The target is small ribosomal subunit protein uS17 from Mycoplasmoides gallisepticum.

Target sequence: MRNSRKVLMGVVVSDKMQKTATVKVESKNRHPFYHKLVISHKKYHVHNEEGENAAKVGDKVLIMETRPLSATKRWRIAKIIERAK

Starting antibody Fv, with each chain numbered sequentially: VH: QVQLVESGGGVVRPGRSLRLSCAASGFTFSDYYMNWVRQAPGKGLEWVAYIWYDGSEKYYRDSVKGRFTISRDDSKNTLYLQMNSLRTEDTAVYYCARAEVFEFTPDYYLQSMDVWGLGTTVTVSS VL: DIVMTQSPLSLSVTPGEPASISCRSSQSLSDYYGGWAVDWYLQKPGHSPQLLIYLASARDSGVPDRFSGSGSGTEYTLKISRVEAEDVGVYYCMQNDPKSATFGQGTKLEIK

All structures and binding outcomes described here are computational predictions, not measurements.

Introducing heavy-chain Y109F into CDR-H3 leaves the predicted affinity for the target about the same, and the starting design remains the parent sequence. Neither version is placed on the target reliably enough to assign contacts. Phenylalanine keeps the ring and lacks only the hydroxyl, which suggests that the hydroxyl contributes little here.

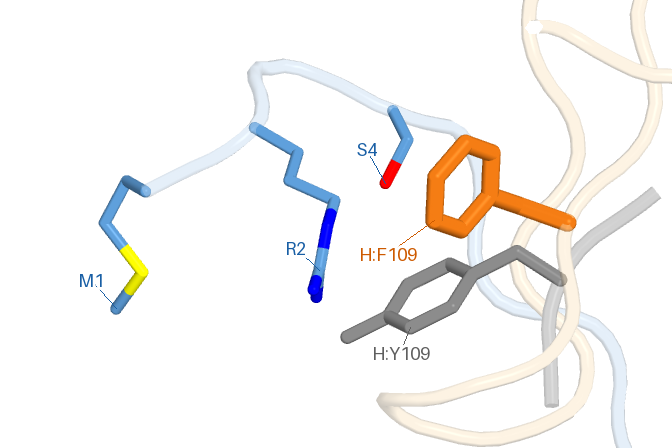
Heavy-chain Y109F is shown with the old side chain in gray, the new one in orange and target M1, R2 and S4 in blue. Each close-up shows one of several predicted models, with close polar atoms joined by dashes; the text follows the consensus of the predictions, so the two can differ.

Heavy-chain Y109I, at the same position, likely disfavors complex formation relative to the parent sequence. The binding geometry is again uncertain. Since phenylalanine is tolerated and the β-branched isoleucine is not, the position may prefer an aromatic ring over hydrophobicity alone.

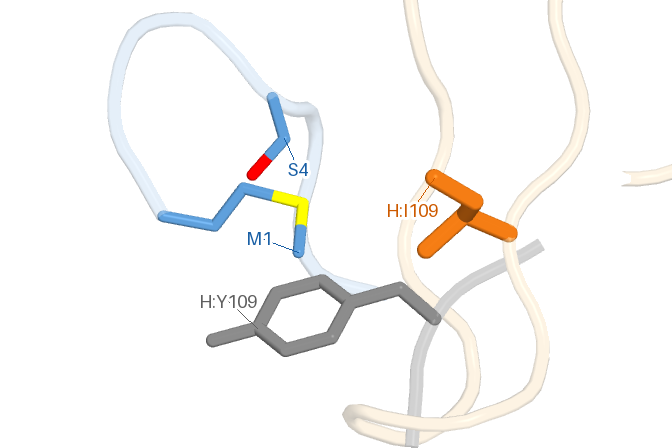
Heavy-chain Y109I is shown with target M1 and S4.

Heavy-chain Y32D, in CDR-H1, is predicted to be unfavorable for binding and is set aside. A short, negatively charged side chain replaces a large aromatic one. Without a dependable model of either complex, loss of the ring cannot be separated from addition of the charge.

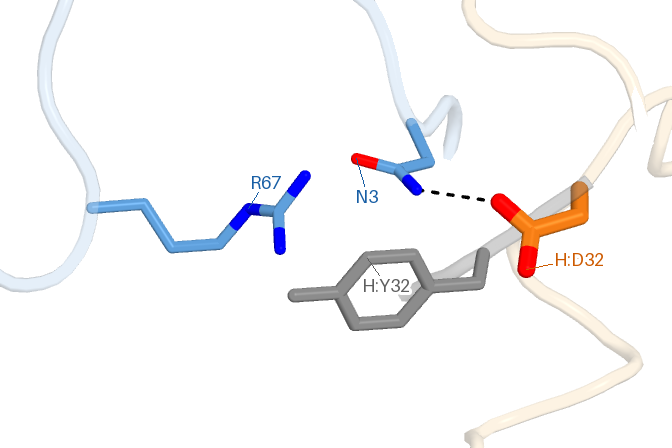
Heavy-chain Y32D is shown with target N3 and R67.

The next candidate carries light-chain W36E in CDR-L1, and it is expected to bind about as tightly as the parent sequence, which is retained. No contacts can be trusted for either residue. That a carboxylate can stand in for the bulky indole suggests that tryptophan offers little net benefit.

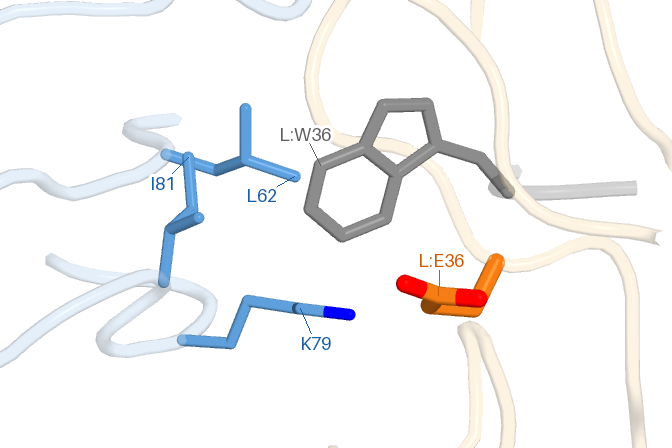
Light-chain W36E is shown with target L62, K79 and I81.

Introducing heavy-chain F102R into CDR-H3 lowers the predicted affinity. The complex is poorly defined before and after the mutation, so contacts offer no explanation. Exchanging a nonpolar ring for a flexible cation may be a poor match for a target already rich in arginine and lysine.

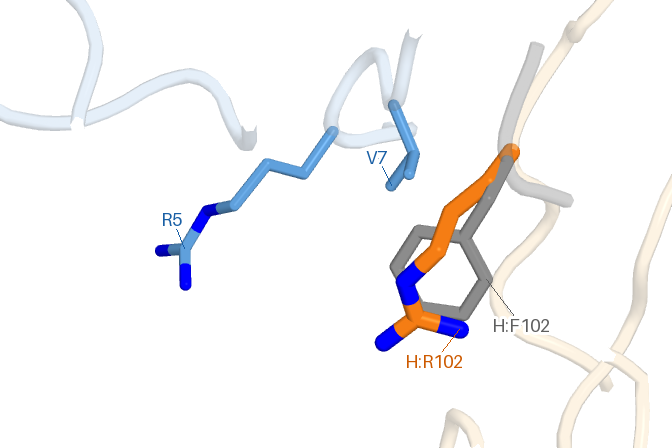
Heavy-chain F102R is shown with target R5 and V7, with the old binder laid onto the new pose.

Light-chain Y54M, in the framework next to CDR-L2, likely disfavors complex formation. Methionine is hydrophobic but has neither the flat ring nor the hydrogen-bonding hydroxyl of tyrosine. Which difference matters is unclear, as neither this candidate nor the parent sequence settles convincingly on the target.

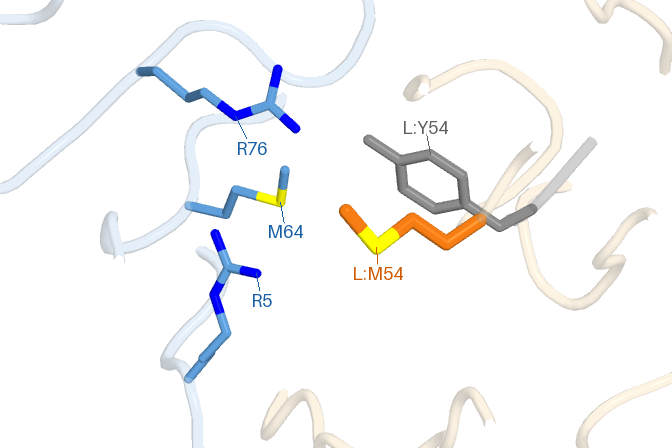
Light-chain Y54M is shown with target R5, M64 and R76.

Heavy-chain E103A, in CDR-H3, is computed to be unfavorable for binding, so the parent sequence is still the starting design. Removing a carboxylate plausibly reduces attraction to the basic target, although the models are too uncertain to identify a partner residue.

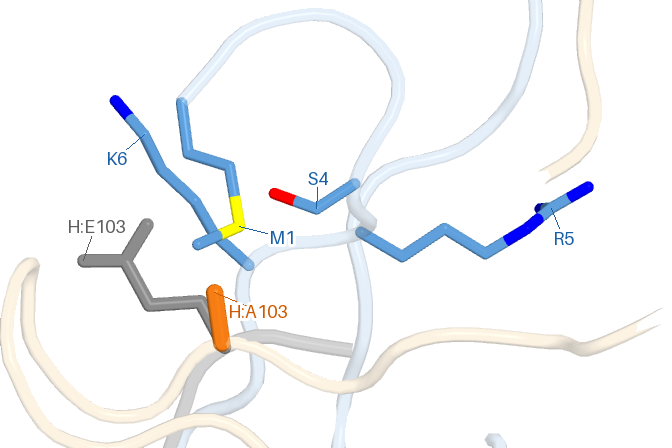
Heavy-chain E103A is shown with target M1, S4, R5 and K6.

With light-chain W36L in CDR-L1, the resulting candidate is a tighter predicted binder than the parent sequence and takes its place. The antibody now adopts a defined position, in which light-chain L36 rests against target L62 and K79, both in strands. Leucine suits the nonpolar surface offered by another leucine and the hydrocarbon stem of a lysine. Glutamate brings no gain at this position, so removing the indole does not seem sufficient, and the preference appears to be for a moderately sized hydrophobic side chain.

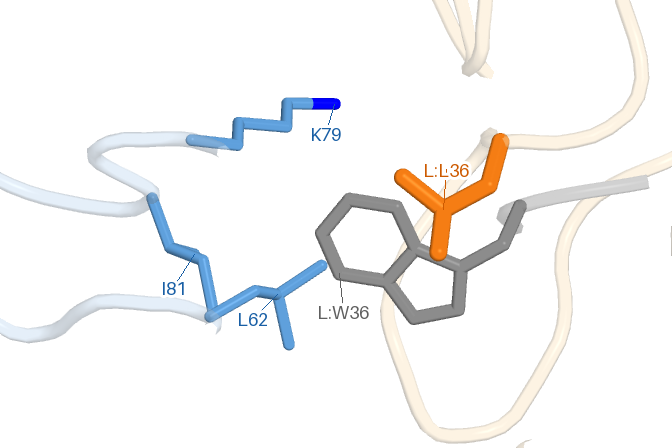
Light-chain W36L is shown with target L62, K79 and I81.

Introducing heavy-chain F102W into the new parent sequence lowers its modelled affinity. Heavy-chain F102 lies against target R5, V7 and M64, whereas with tryptophan the complex can no longer be placed with confidence. The larger indole may not fit among these strand residues. Together with the arginine result, this points to a site suited to the size and nonpolar character of a phenyl ring.

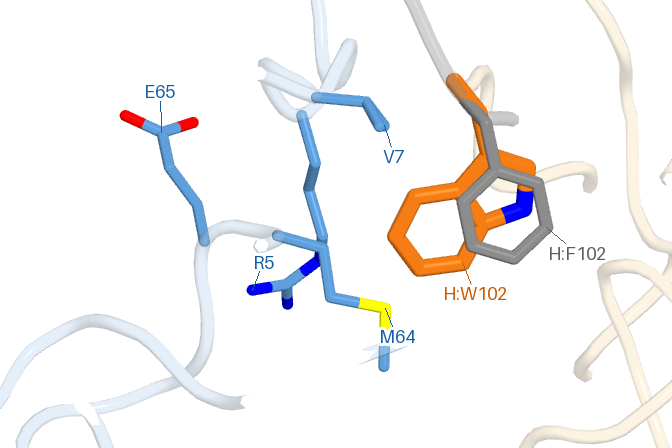
Heavy-chain F102W is shown with target R5, V7, M64 and E65.

Heavy-chain D31S, in CDR-H1, likely favors complex formation and is carried forward alongside light-chain W36L. The aspartate hydrogen-bonds to target N3 through both its backbone and its side chain. Serine instead bonds to the backbone of target M1, forms a backbone-to-backbone hydrogen bond with target N3 and sits closely against that residue.

Nearby, heavy-chain Y32 gains packing and a hydrogen bond with target N3, and heavy-chain Y33 gains a hydrogen bond to target R2, while heavy-chain Y32 and E100 both stop packing against target R67. The small, neutral serine may let the target's N-terminal segment lie more snugly along CDR-H1. Even on a basic target, an acidic residue is not always the preferred choice.

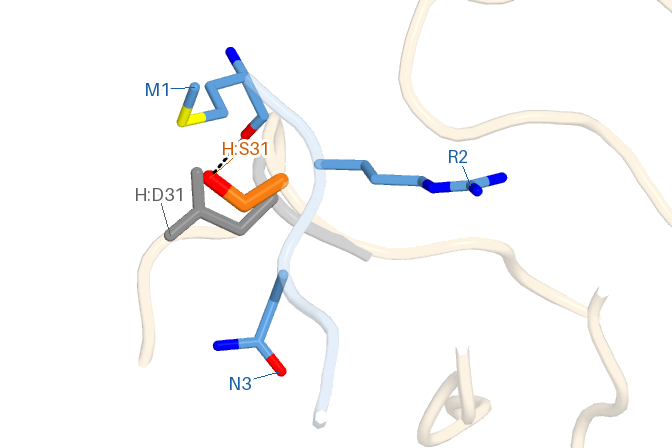
Heavy-chain D31S is shown with target M1, R2 and N3, with the old binder laid onto the new pose.

Light-chain G35S, in CDR-L1, is predicted to be neutral for binding and is not adopted. Glycine and serine alike only graze target K79, so the added hydroxyl finds no clear role. Elsewhere, the salt bridge from heavy-chain E100 to target R5 disappears, as does the packing of heavy-chain Y109 against target R2 and of light-chain Y33 against target L62. These losses are not reflected in the outcome.

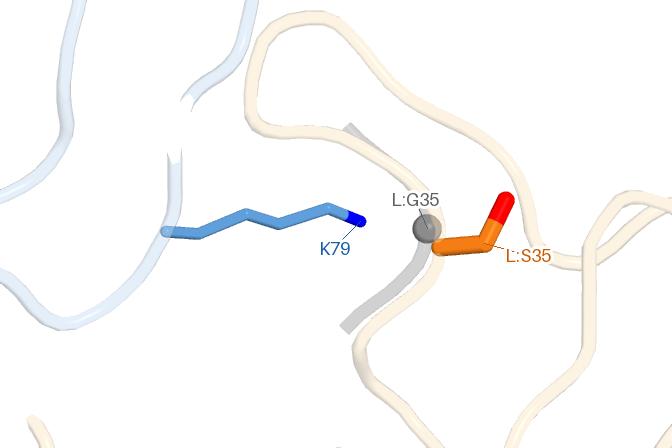
Light-chain G35S is shown with target K79.

Heavy-chain Y32N is evaluated next, and this candidate is modelled as a looser binder than the parent sequence. Tyrosine both hydrogen-bonds to target N3 and lies against it, whereas the shorter asparagine hardly reaches it. Packing is also lost between heavy-chain S31 and target N3 and between light-chain Y32 and target M9. A new hydrogen bond from the light-chain G34 backbone to target K79 apparently does not compensate. With both aspartate and asparagine faring worse, the position seems to need the reach and broad surface of tyrosine.

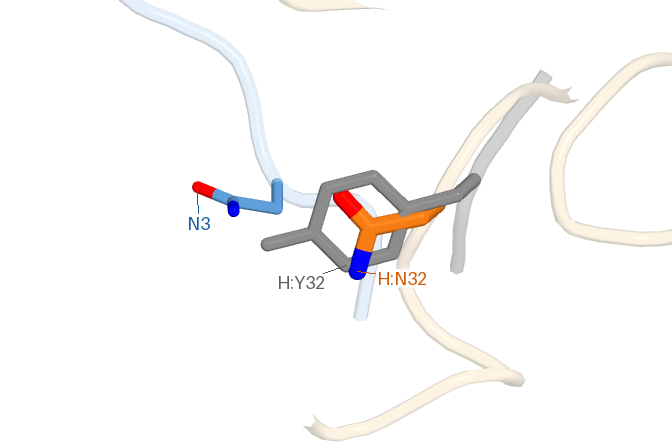
Heavy-chain Y32N is shown with target N3.

Introducing light-chain Y54G into the framework slightly lowers the predicted affinity. The tyrosine hydrogen-bonds to target R5 and leans on target M64, while glycine makes no lasting contact, and the antibody shifts on the target. Heavy-chain S31 loses its bonds to the backbones of target M1 and N3, and heavy-chain Y32 loses its bond to target N3.

In exchange, the heavy-chain S31 backbone forms a different hydrogen bond to target N3, heavy-chain Y33 bonds to target S4, and heavy-chain Y53 meets target N3. These replacements may explain why the penalty is small. Methionine is also disfavored here, in an earlier parent sequence, consistent with a preference for a side chain that can both pack and donate a hydrogen bond or readily accept one.

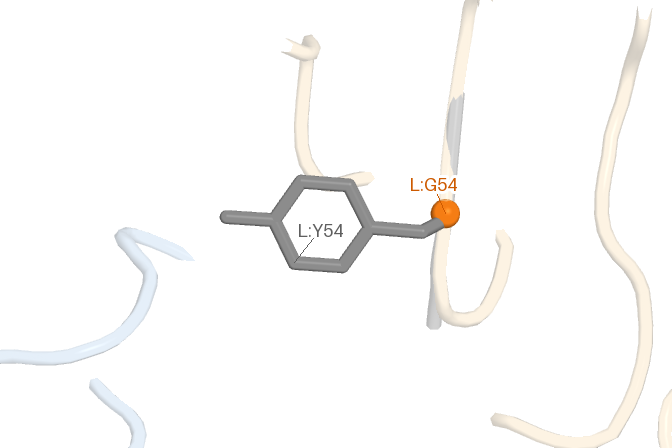
Light-chain Y54G is shown with the old binder laid onto the new pose and no target residue near enough to draw.

Light-chain A58L, in CDR-L2, likely favors complex formation and joins the parent sequence. Alanine makes only glancing contact with target R76, whereas leucine reaches target M64 and A78. The longer side chain presumably covers nonpolar strand surface that a methyl group leaves exposed, extending the packing around a methionine already contacted by heavy-chain F102 and light-chain Y54.

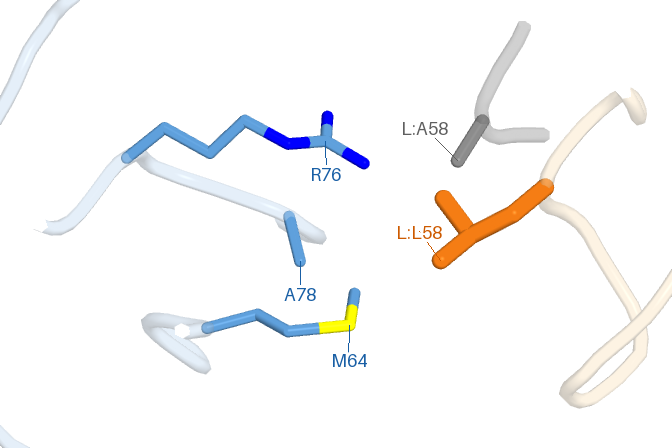
Light-chain A58L is shown with target M64, R76 and A78.

Heavy-chain T105S, in CDR-H3, is computed to be slightly unfavorable for binding, and threonine is kept. Neither residue touches the target consistently. Even so, the candidate loses the hydrogen bond from heavy-chain Y32 to target N3, along with the packing of heavy-chain E100 against target R5 and of light-chain L36 against target K79. The effect is probably indirect, perhaps because the β-branched threonine helps hold the loop in shape.

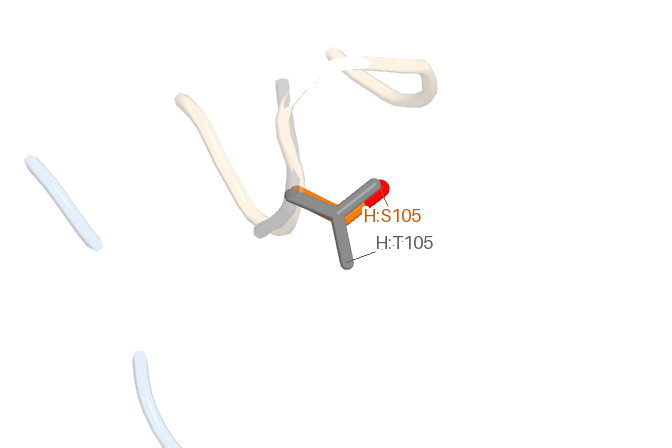
Heavy-chain T105S is shown with no target residue near enough to draw.

The best design in the series is light-chain W36L + heavy-chain D31S + light-chain A58L. It ranks far above the starting design in predicted binding, and its interface is modelled with moderate confidence.

Final sequence: VH: QVQLVESGGGVVRPGRSLRLSCAASGFTFSSYYMNWVRQAPGKGLEWVAYIWYDGSEKYYRDSVKGRFTISRDDSKNTLYLQMNSLRTEDTAVYYCARAEVFEFTPDYYLQSMDVWGLGTTVTVSS VL: DIVMTQSPLSLSVTPGEPASISCRSSQSLSDYYGGLAVDWYLQKPGHSPQLLIYLASLRDSGVPDRFSGSGSGTEYTLKISRVEAEDVGVYYCMQNDPKSATFGQGTKLEIK

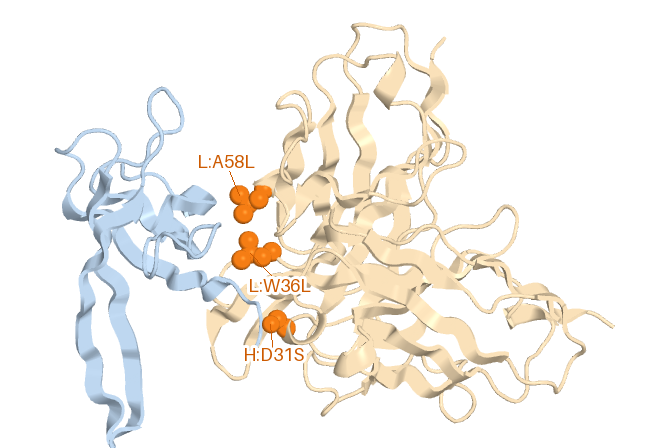
The final complex is shown with the target in pale blue, the binder in pale orange and the side chains that differ from the start as orange spheres.

The predictions favor a binder that follows the target's N-terminal segment with backbone hydrogen bonds and meets its arginines with well-placed acids. Heavy-chain V101 pairs with the backbone of target R5, and heavy-chain E103 with those of target R5 and V7. Salt bridges join heavy-chain E103 to target R2, and heavy-chain E100 to target R5 and R67. Around target M1 to N3, the favored arrangement is a small polar residue at heavy-chain position 31 and tyrosine at 32, supported by heavy-chain Y33 and Y53, which are not varied here.

On the target's strands, the predictions favor hydrophobic side chains of matched size: heavy-chain F102 against target R5 and M64, light-chain L36 against target L62 and K79, and light-chain L58 against target M64 and A78. Light-chain Y54 also covers target M64 and, in the final model, hydrogen-bonds to target R76. Three untested aromatics complete this surface, with heavy-chain F104 on target V7, light-chain Y32 on target M9, and light-chain Y33 on target M9 and L62.

The predictions argue against arginine or tryptophan at heavy-chain position 102, short polar residues at heavy-chain 32, removal of the acid at heavy-chain 103, and loss of the ring at heavy-chain 109 or light-chain 54. They also mildly favor keeping heavy-chain T105, even though it has no steady partner on the target.